Antibody variants against the Drosophila insulin-like receptor

The target is a fibronectin type-III domain of the Drosophila melanogaster insulin-like receptor: LKVDLEHANNTESPVRVRWTPPVDPNGEIVTYEVAYKLQKPDQVEEKKCIPAADFNQTAGYLIKLNEGLYSFRVRANSIAGYGDFTEVEHIKVEPP

The starting antibody Fv, with its heavy (H:) and light (L:) chains each numbered sequentially: VH: QVQLVQSGAEVKKPGASVKVSCKAFGYTDDDYNIHWVRQAPGQGLEWVGWIFFPSGITRYAQKFQGRVTMTRDTSISTAYMELSRLRSDDTAVYYCARYERGSGKSIKMYWGQGTMVTVSS VL: DIQMTQSPSSVSASVGDRVTIACQASQSINKYLNWYQQRPGKAPQLLIYKASNLASGVPSRFSGSGSGTDFTLTINSLQPEDFATYYCQQLQKIPITFGGGTKLEIK

The two are predicted to dock like this:
């Protein structure tokens, strides 16, 4: 599973997250978890659960974020549980 | 240390409904799937469905679609399975189960003790 | 739905014997197959996941092999505690399905 981050041409959802399905899932993938964190002190990692039926690898997932530097990682959840997270990727969200 | 404890045995008449609970004890990651599996007396294992505990997303075997509802209450770490319009061939032990990653990348699985549901007229 | 066919339905063996149990899927399930052991009156326990990986705490006398549609569970040097019923389970596709079981009895 590999994650790619893009600046989206959308002022309300400035980041597009794309990823590829894992090569070796433990069976049918049911959900994906997109975890992200604003890179400032005392911030906690946020998580979005995306049903596999809503996954579109080409369109990706548009996410609403305020300005700042964010780290992202993604994992799949199969019938047998979670796989490993991707390596962390970063993206800076500029003011509109 | 993780333990799944199910509600007690039930005796029901045809046409009734049953709701079985499965409470998790010990340190558990609420990011796991809960499976429901049943076993009629002297018979094999049959998957009923599963629920992704954090979000409540469910999937059911086709034969139970429309008769089964799986829910959870995250505040008390409890999953539920309700089966409606019961008939005699629903008589079985109903198990809840979850996977947990063991040391390294090995997998360990926890099962509840089972709940006998008897449907008789 | 993916049908899982187990054979034999029962087998008699002695302590120390080697036993092989087969499981066949109606379509490819890659390697997404689990094996379970169930002792009388008890819940099933996971033995093997992803066709060939031992679950935590499972003795090395158990092994699994196969991919695609044909899978085997092998028990080397049977012990008294190994007399139980064994089930295969595919996890490739919902709905999850089990084999019919293989009862391993003392000869």
């Amino acid at each position: 599973l590999k994650v790619d981050l893009e600046h989206a041409n959308n002022t309300e959802s400035p980041v597009r997250v794309r990823w590829t399905p894992p090569v070796d899932p433990n069976g049918e993938i049911v959900t994906y978890e997109v975890a992200y964190k604003l890179q400032k002190p005392d911030q906690v990692e946020e998580k979005k659960c995306i049903p596999a039926a809503d996954f579109n690898q080409t369109a990706g997932y548009l996410i609403k974020l305020n300005e700042g530097l964010y780290s992202f990682r993604v994992r799949a959840n199969s019938i047998a549980g979670y796989g490993d997270f991707t390596e962390v990727e970063h993206i800076k969200v500029e003011p509109p | 240390q993780v333990q799944l404890v199910q509600s007690g045995a039930e005796v029901k008449k045809p046409g009734a409904s049953v709701k079985v609970s499965c409470k998790a004890f010990g340190y558990t990651d609420d990011d796991y799937n809960i499976h429901w599996v049943r076993q009629a007396p002297g018979q094999g294992l049959e998957w009923v469905g599963w629920i992704f505990f954090p979000s409540g997303i469910t999937r059911y075997a086709q034969k139970f679609q429309g008769r089964v509802t799986m829910t959870r209450d995250t505040s008390i770490s409890t999953a539920y399975m309700e089966l409606s319009r019961l008939r005699s061939d629903d008589t079985a032990v109903y198990y809840c189960a979850r996977y947990e990653r063991g040391s390294g990348k090995s997998i360990k699985m926890y099962w509840g003790q089972g709940t006998m549901v008897t449907v008789s007229s | 739905d993916i049908q899982m066919t187990q054979s034999p339905s029962s087998v008699s063996a002695s302590v120390g014997d080697r036993v092989t149990i087969a499981c066949q899927a109606s379509q490819s399930i890659n390697k997404y197959l689990n094996w379970y052991q169930q002792r009388p009156g008890k819940a099933p326990q996971l033995l093997i996941y992803k066709a060939s990986n031992l679950a935590s705490g499972v003795p090395s006398r158990f092994s699994g092999s196969g991919s695609g549609t044909d899978f085997t569970l092998t028990i080397n040097s049977l012990q008294p505690e190994d007399f139980a019923t064994y089930y295969c389970q595919q996890l490739q596709k919902i709905p999850i399905t089990f084999g019919g079981g293989t009862k391993l009895e003392i000869k």

All structures and binding changes here come from a structure prediction model and its scoring of the interface, not from experiments.

1. What does H:Asp31Lys/L:Lys93Gly do to the starting design? It is predicted to impair binding. H:Asp31, in CDR-H1, forms salt bridges with the target's Lys47 and Arg75, while L:Lys93 only grazes target Glu28. The variant cannot be placed reliably, but a lysine facing two positive side chains is a plausible cause, though the glycine may contribute.

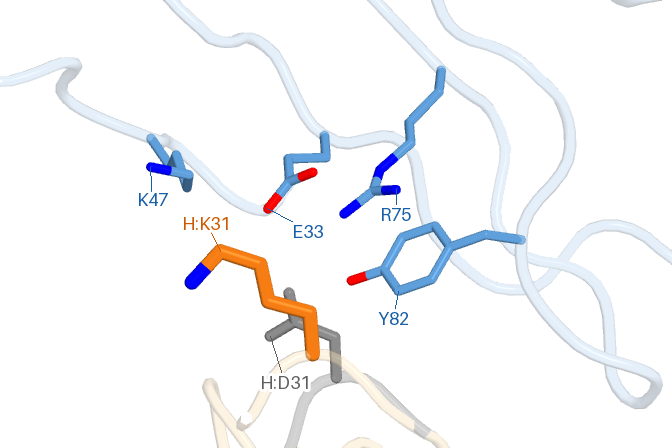
H:Asp31Lys near target Glu33, Lys47, Arg75 and Tyr82, with the old side chain gray, the new one orange and the target's residues blue. Here and below, any dashes link polar atoms that lie close in one sampled model; a bond that most other predictions lack is treated as absent in the text.

2. How does H:Phe52Leu/L:Tyr32Arg fare? The pair is predicted to be tolerated, without gain. In CDR-H2, packing against target Cys49, Asn77 and Tyr82 gives way to a leucine contact with Thr31. In CDR-L1, a hydrogen bond to target Asp24 is exchanged for one to the Pro25 backbone. L:Lys31 and L:Lys50 lose their salt bridges to Asp24, perhaps offset by a new one between H:Arg101 and target Asp84.

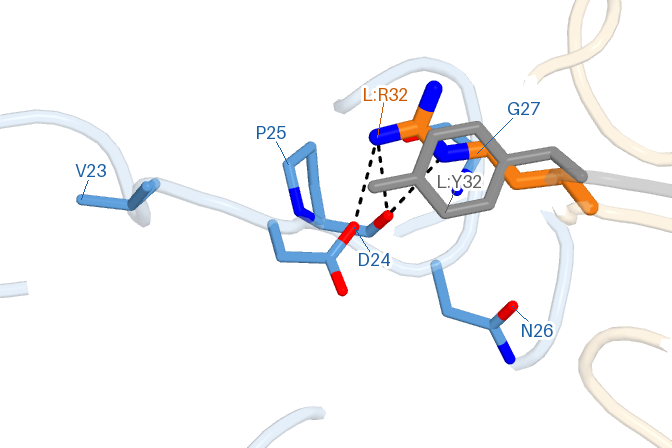
L:Tyr32Arg beside the target stretch from Val23 to Gly27.

3. What follows from H:Arg59Ala/L:Lys50Asn? This variant is expected to be a weaker binder. H:Arg59 pairs with target Glu28, and L:Lys50 pairs with target Asp24 and hydrogen-bonds to Asn26. No dependable pose emerges, so it is only an inference that removing both positive charges from this acidic loop causes the loss.

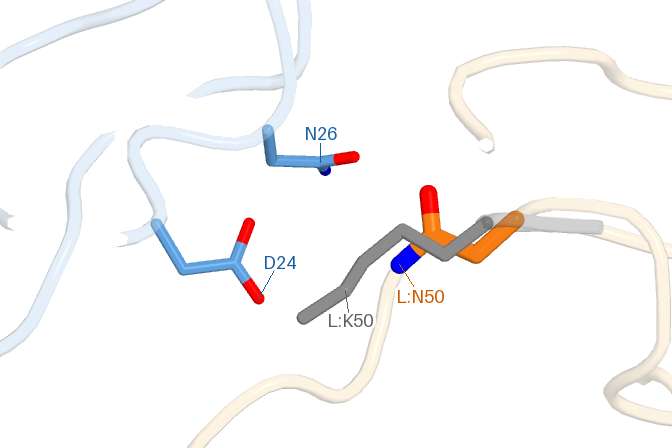
L:Lys50Asn with target Asp24 and Asn26.

4. And L:Lys50Arg alone? Predicted binding is about unchanged. Arginine keeps the charge but gives up the bonds to target Asp24 and Asn26, merely brushing the latter, while H:Trp50 gains packing against target Ile79. The Asp24 bridge thus looks dispensable, which casts some suspicion on the loss of H:Arg59 in step 3.

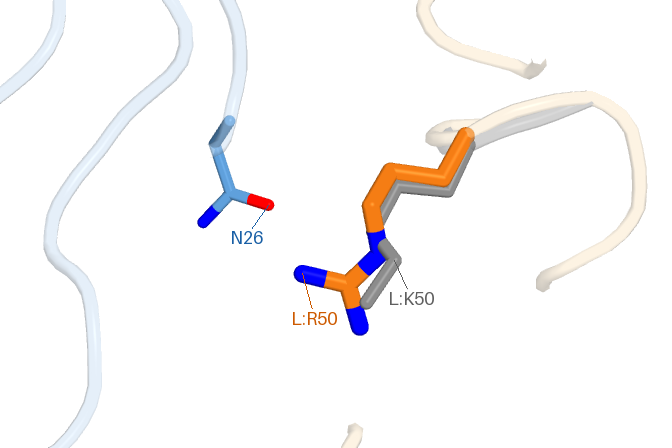
L:Lys50Arg near target Asn26, with the old binder laid onto the new pose.

5. Does H:Asp31Glu/H:Phe52Leu make a difference? By the score, hardly any. The longer acid retains the salt bridges to target Lys47 and Arg75, and still lies near the like-charged Glu33, suggesting that charge matters more than length here. The leucine makes only faint contacts. H:Trp50 gains packing against target Ser78 and Ile79, while L:Gln92 loses its backbone hydrogen bond with target Glu28.

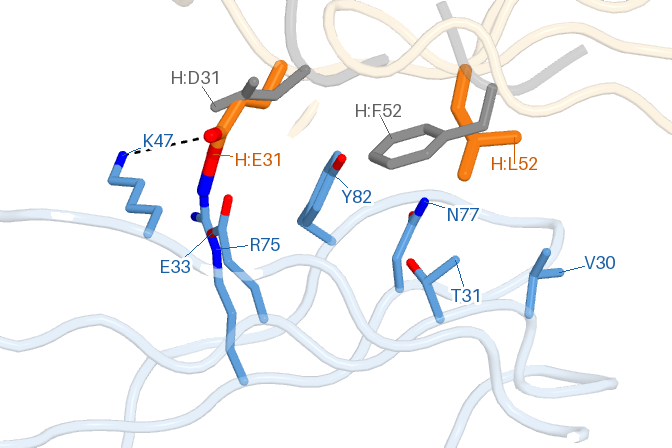
H:Asp31Glu/H:Phe52Leu among target Thr31, Glu33, Lys47, Arg75, Asn77 and Tyr82.

6. What about H:Phe52Leu by itself? It is predicted to be tolerated. The phenylalanine ring rests against target Cys49, Asn77 and Tyr82, whereas leucine scarcely reaches Thr31 and Asn77. That aromatic packing apparently adds little.

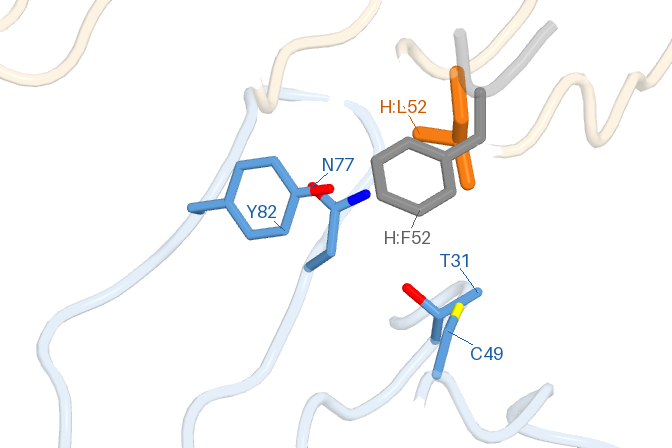
H:Phe52Leu with target Thr31, Cys49, Asn77 and Tyr82.

7. Where does H:Ile34Leu/H:Ile57Glu rank? It is inferior by the score, so the starting design remains the current lead. H:Ile34 has no lasting contact with the target, while H:Ile57 lies against target Pro51. A carboxylate probably suits that nonpolar ring poorly, but the new pose is uncertain and an indirect effect of H:Leu34 is possible.

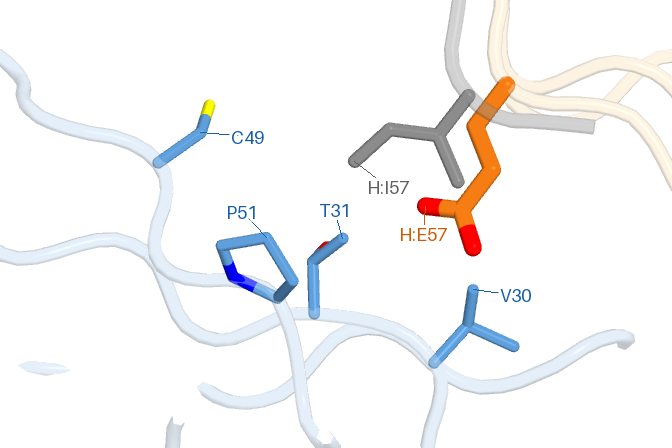
H:Ile57Glu near target Val30, Thr31, Cys49 and Pro51.

8. What happens with H:Phe52Asp/L:Tyr32Ser? The variant is predicted to bind far more tightly and becomes the current lead. H:Asp52 hydrogen-bonds to target Asn77 and Tyr82, polar side chains against which phenylalanine only packed. L:Ser32 bonds to target Asn26, where tyrosine bonded to Asp24. H:Trp50 and L:Leu91 gain packing against target Ile79 and Ala80 respectively, although the light chain's salt bridges to Asp24 and the L:Lys50 bond to Asn26 disappear. Better polar matching may explain the gain, but neither mutation can be credited alone.

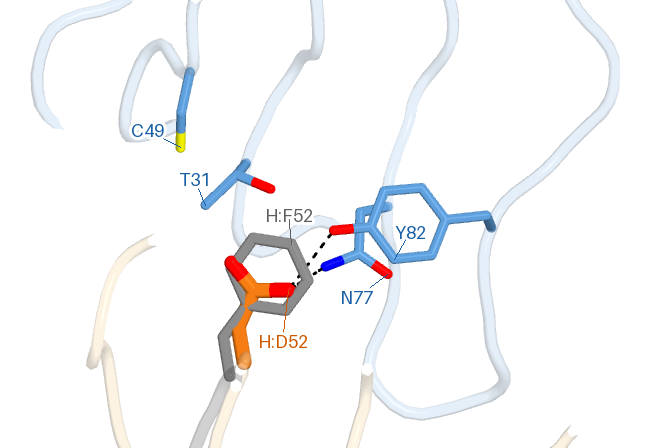
H:Phe52Asp with target Thr31, Cys49, Asn77 and Tyr82.

9. How does the current lead respond to H:Asn33Ile/H:Ile57Val? The mutations are predicted to be severely damaging. Isoleucine cannot make the hydrogen bond from H:Asn33 to target Asn77, whereas H:Ile57 now only skims target Val30, Thr31 and Pro51. That makes H:Ile33 the likelier culprit, though there is no trustworthy pose to confirm it.

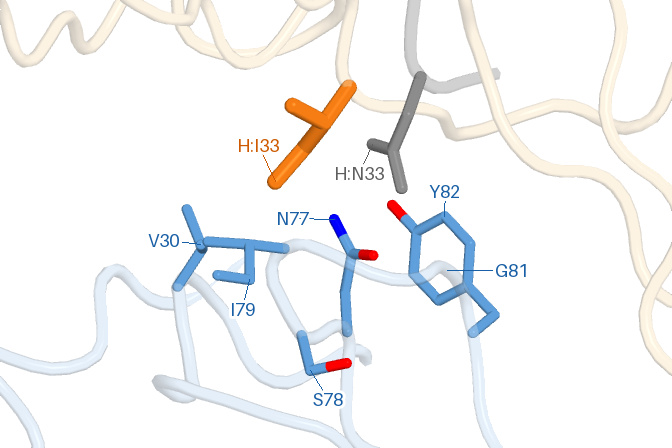
H:Asn33Ile among target Val30, Asn77, Ser78, Ile79, Gly81 and Tyr82.

10. What is the effect of H:Asp30Leu/H:Trp50Tyr? The design is predicted to bind more weakly. H:Asp30 lightly touches target Arg75 and Tyr82, and leucine holds no steady contact. H:Tyr50 covers target Val30 and Ile79 as tryptophan does. Elsewhere L:Ser32 loses its bond to target Asn26, and L:Leu91 gains contact with Ile79. These modest shifts do not single out a cause.

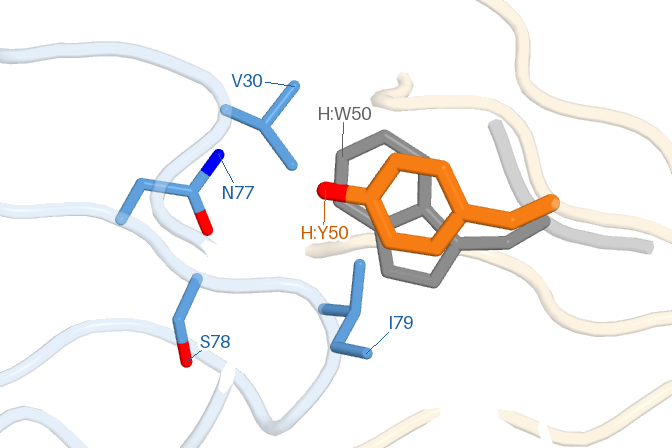
H:Trp50Tyr with target Val30, Asn77, Ser78 and Ile79.

11. What does H:Asn33Gln change? It is predicted to improve binding and is carried forward. Asparagine bonds to target Asn77, while glutamine, one methylene longer, bonds to the backbone of Ser78 and Gly81 and lies against Gly81 and Tyr82. The extra reach seems to engage this loop more fully. H:Tyr32 also gains a backbone hydrogen bond to Tyr82 and H:Trp47 meets Ile79, though H:Asp52 lets go of Asn77.

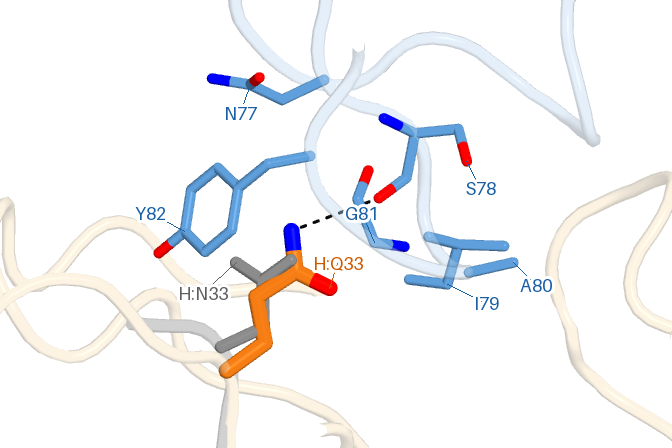
H:Asn33Gln along the target stretch from Asn77 to Tyr82.

12. How does H:Ile57Leu compare? It is about level by the score and is not kept. Isoleucine sits against target Thr31 and Pro51, while leucine just grazes Val30 and Thr31, and H:Trp47 loses contact with target Ile79. The exact fit here appears forgiving.

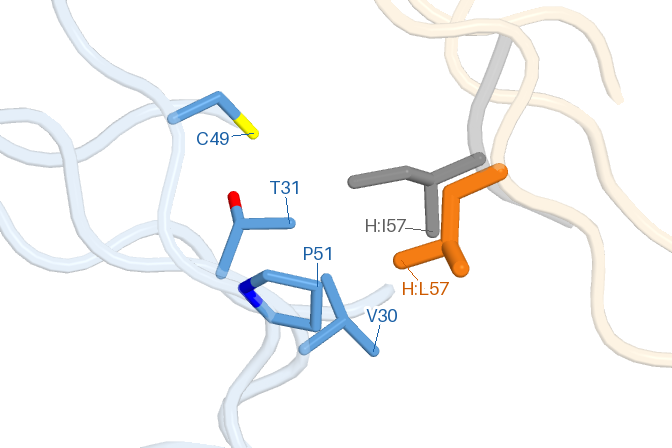
H:Ile57Leu near target Val30, Thr31, Cys49 and Pro51.

13. What comes of H:Gln33Val/L:Lys93His? A much weaker binder is expected. Valine is short and cannot reproduce glutamine's hydrogen bonds to the target backbone at Ser78 and Gly81, while L:Lys93 has only a marginal contact with target Glu28 to lose. The modelled pose is unreliable, but the result echoes step 9, which also puts a beta-branched residue at H:33.

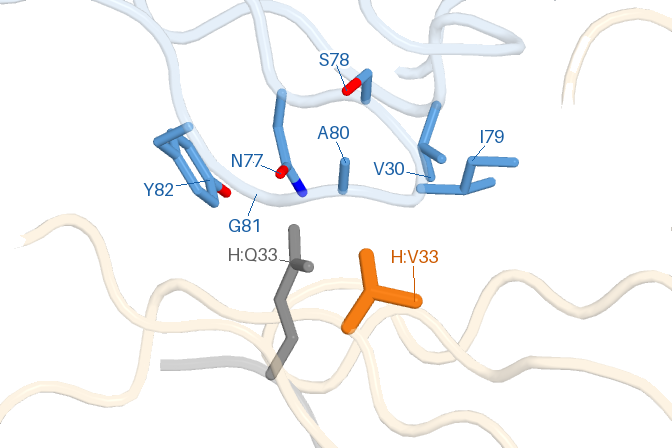
H:Gln33Val with target Val30 and Asn77 through Tyr82.

14. How does H:Tyr99Asn/L:Leu91Gln turn out? It is predicted to impair binding. Both original CDR3 residues press against target Ala80. L:Gln91 still does, but H:Asn99 hardly reaches Ile79, Ala80 and Gly81. Also lost are the H:Tyr32 bond to target Tyr82, the H:Trp47 contact with Ile79 and the H:Arg101 salt bridge to Asp84. This nonpolar part of the loop may prefer hydrophobic partners to amides.

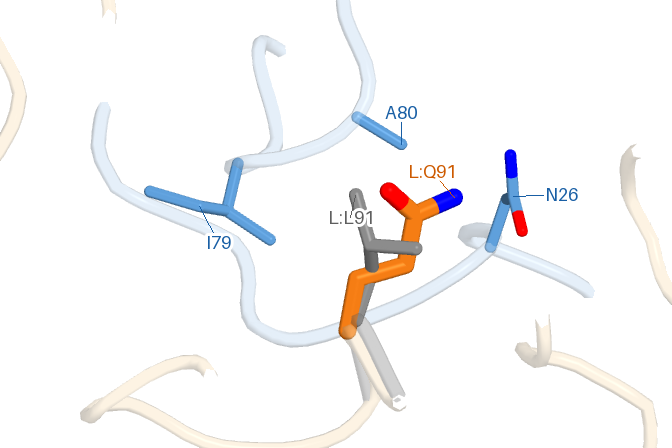
L:Leu91Gln with target Asn26, Ile79 and Ala80.

15. What about H:Gln33Phe/H:Trp50Val? The pair is predicted to be tolerated, leaving the current lead in place. H:Phe33 trades glutamine's hydrogen bonds for packing across target Val30, Asn77, Gly81 and Tyr82. H:Val50 keeps contact with target Ile79 but not Val30, and the H:Tyr32 and H:Trp47 contacts go. One ring may be compensating for the removal of the other.

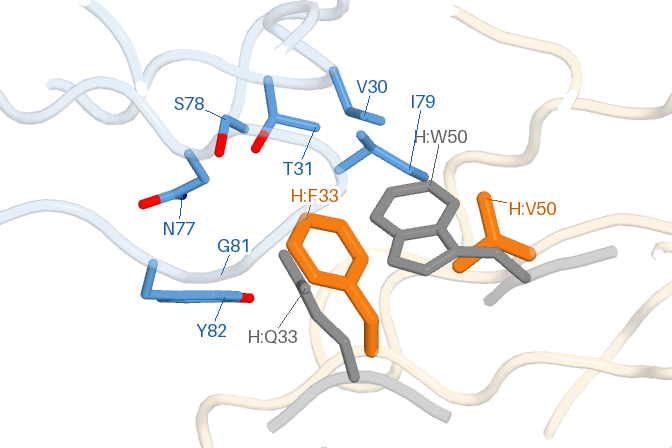
H:Gln33Phe/H:Trp50Val among target Val30, Asn77, Ile79, Gly81 and Tyr82.

16. Where does H:Gln33Val/H:Arg59Met land? It is far inferior by the score. Valine removes the amide that bonds to target Ser78 and Gly81, and methionine removes the charge that pairs with target Glu28. No clear pose results, and either loss could matter, as steps 3 and 13 also suggest.

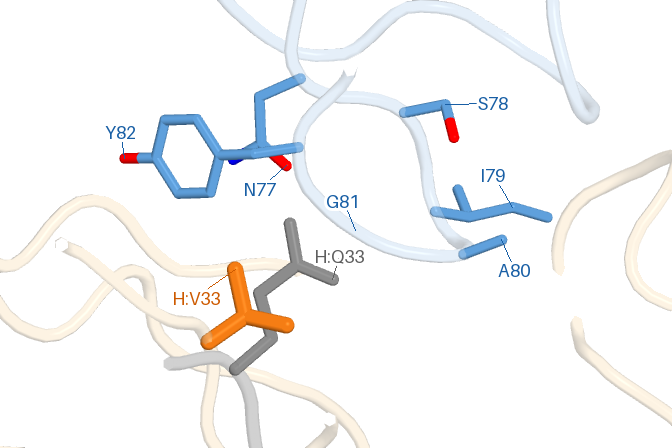
H:Gln33Val beside target Asn77 through Tyr82.

17. What does H:Gln33Phe/H:Lys105Gly do? It is predicted to be advantageous and gives the new current lead. H:Phe33 lies against target Gly81 and Tyr82, this time with H:Trp50 retained. Glycine leaves the target backbone exposed, which may suit a flat ring. H:His35 loses its hydrogen bond to the Ile79 backbone, and H:Trp47 its packing there. Neither residue at H:105 steadily touches the target, but glycine could alter CDR-H3, so the credit stays with the pair.

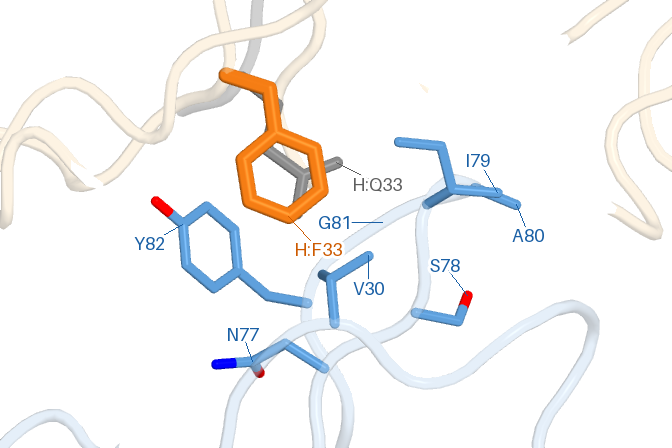
H:Gln33Phe with target Val30 and Asn77 through Tyr82.

The best design overall is that of step 17, which carries H:Asn33Phe/H:Phe52Asp/H:Lys105Gly/L:Tyr32Ser relative to the start and is predicted to bind far more tightly.

Its sequence is: VH: QVQLVQSGAEVKKPGASVKVSCKAFGYTDDDYFIHWVRQAPGQGLEWVGWIDFPSGITRYAQKFQGRVTMTRDTSISTAYMELSRLRSDDTAVYYCARYERGSGGSIKMYWGQGTMVTVSS VL: DIQMTQSPSSVSASVGDRVTIACQASQSINKSLNWYQQRPGKAPQLLIYKASNLASGVPSRFSGSGSGTDFTLTINSLQPEDFATYYCQQLQKIPITFGGGTKLEIK

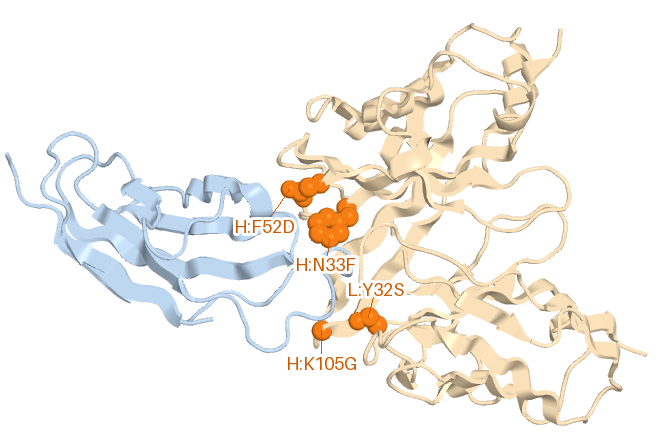
The whole final complex, with the target pale blue, the binder pale orange and the side chains that differ from the start as orange spheres.

What, then, does this target want from a binder? The predictions favor close cover of its loop from Ile79 to Tyr82. H:His35, H:Trp50, L:Ile94 and L:Ile96 surround Ile79, while H:Tyr99 and L:Leu91 meet Ala80. At H:33 they favor glutamine or phenylalanine, both able to lie against Gly81 and Tyr82.

Around this core, they favor an acid at H:31 facing target Lys47 and Arg75, arginine at H:59 facing Glu28, and an aliphatic residue at H:57 near Pro51. The largest predicted gain comes with small polar residues introduced together at H:52 and L:32, which in the final model bond to target Tyr82 and Asn26. Salt bridges to Asp24 appear optional.

The predictions argue most strongly against valine or isoleucine at H:33, present in every large loss. They also disfavor lysine at H:31, glutamate at H:57, an uncharged H:59 and amides around target Ala80, though each of these warnings rests on paired mutations.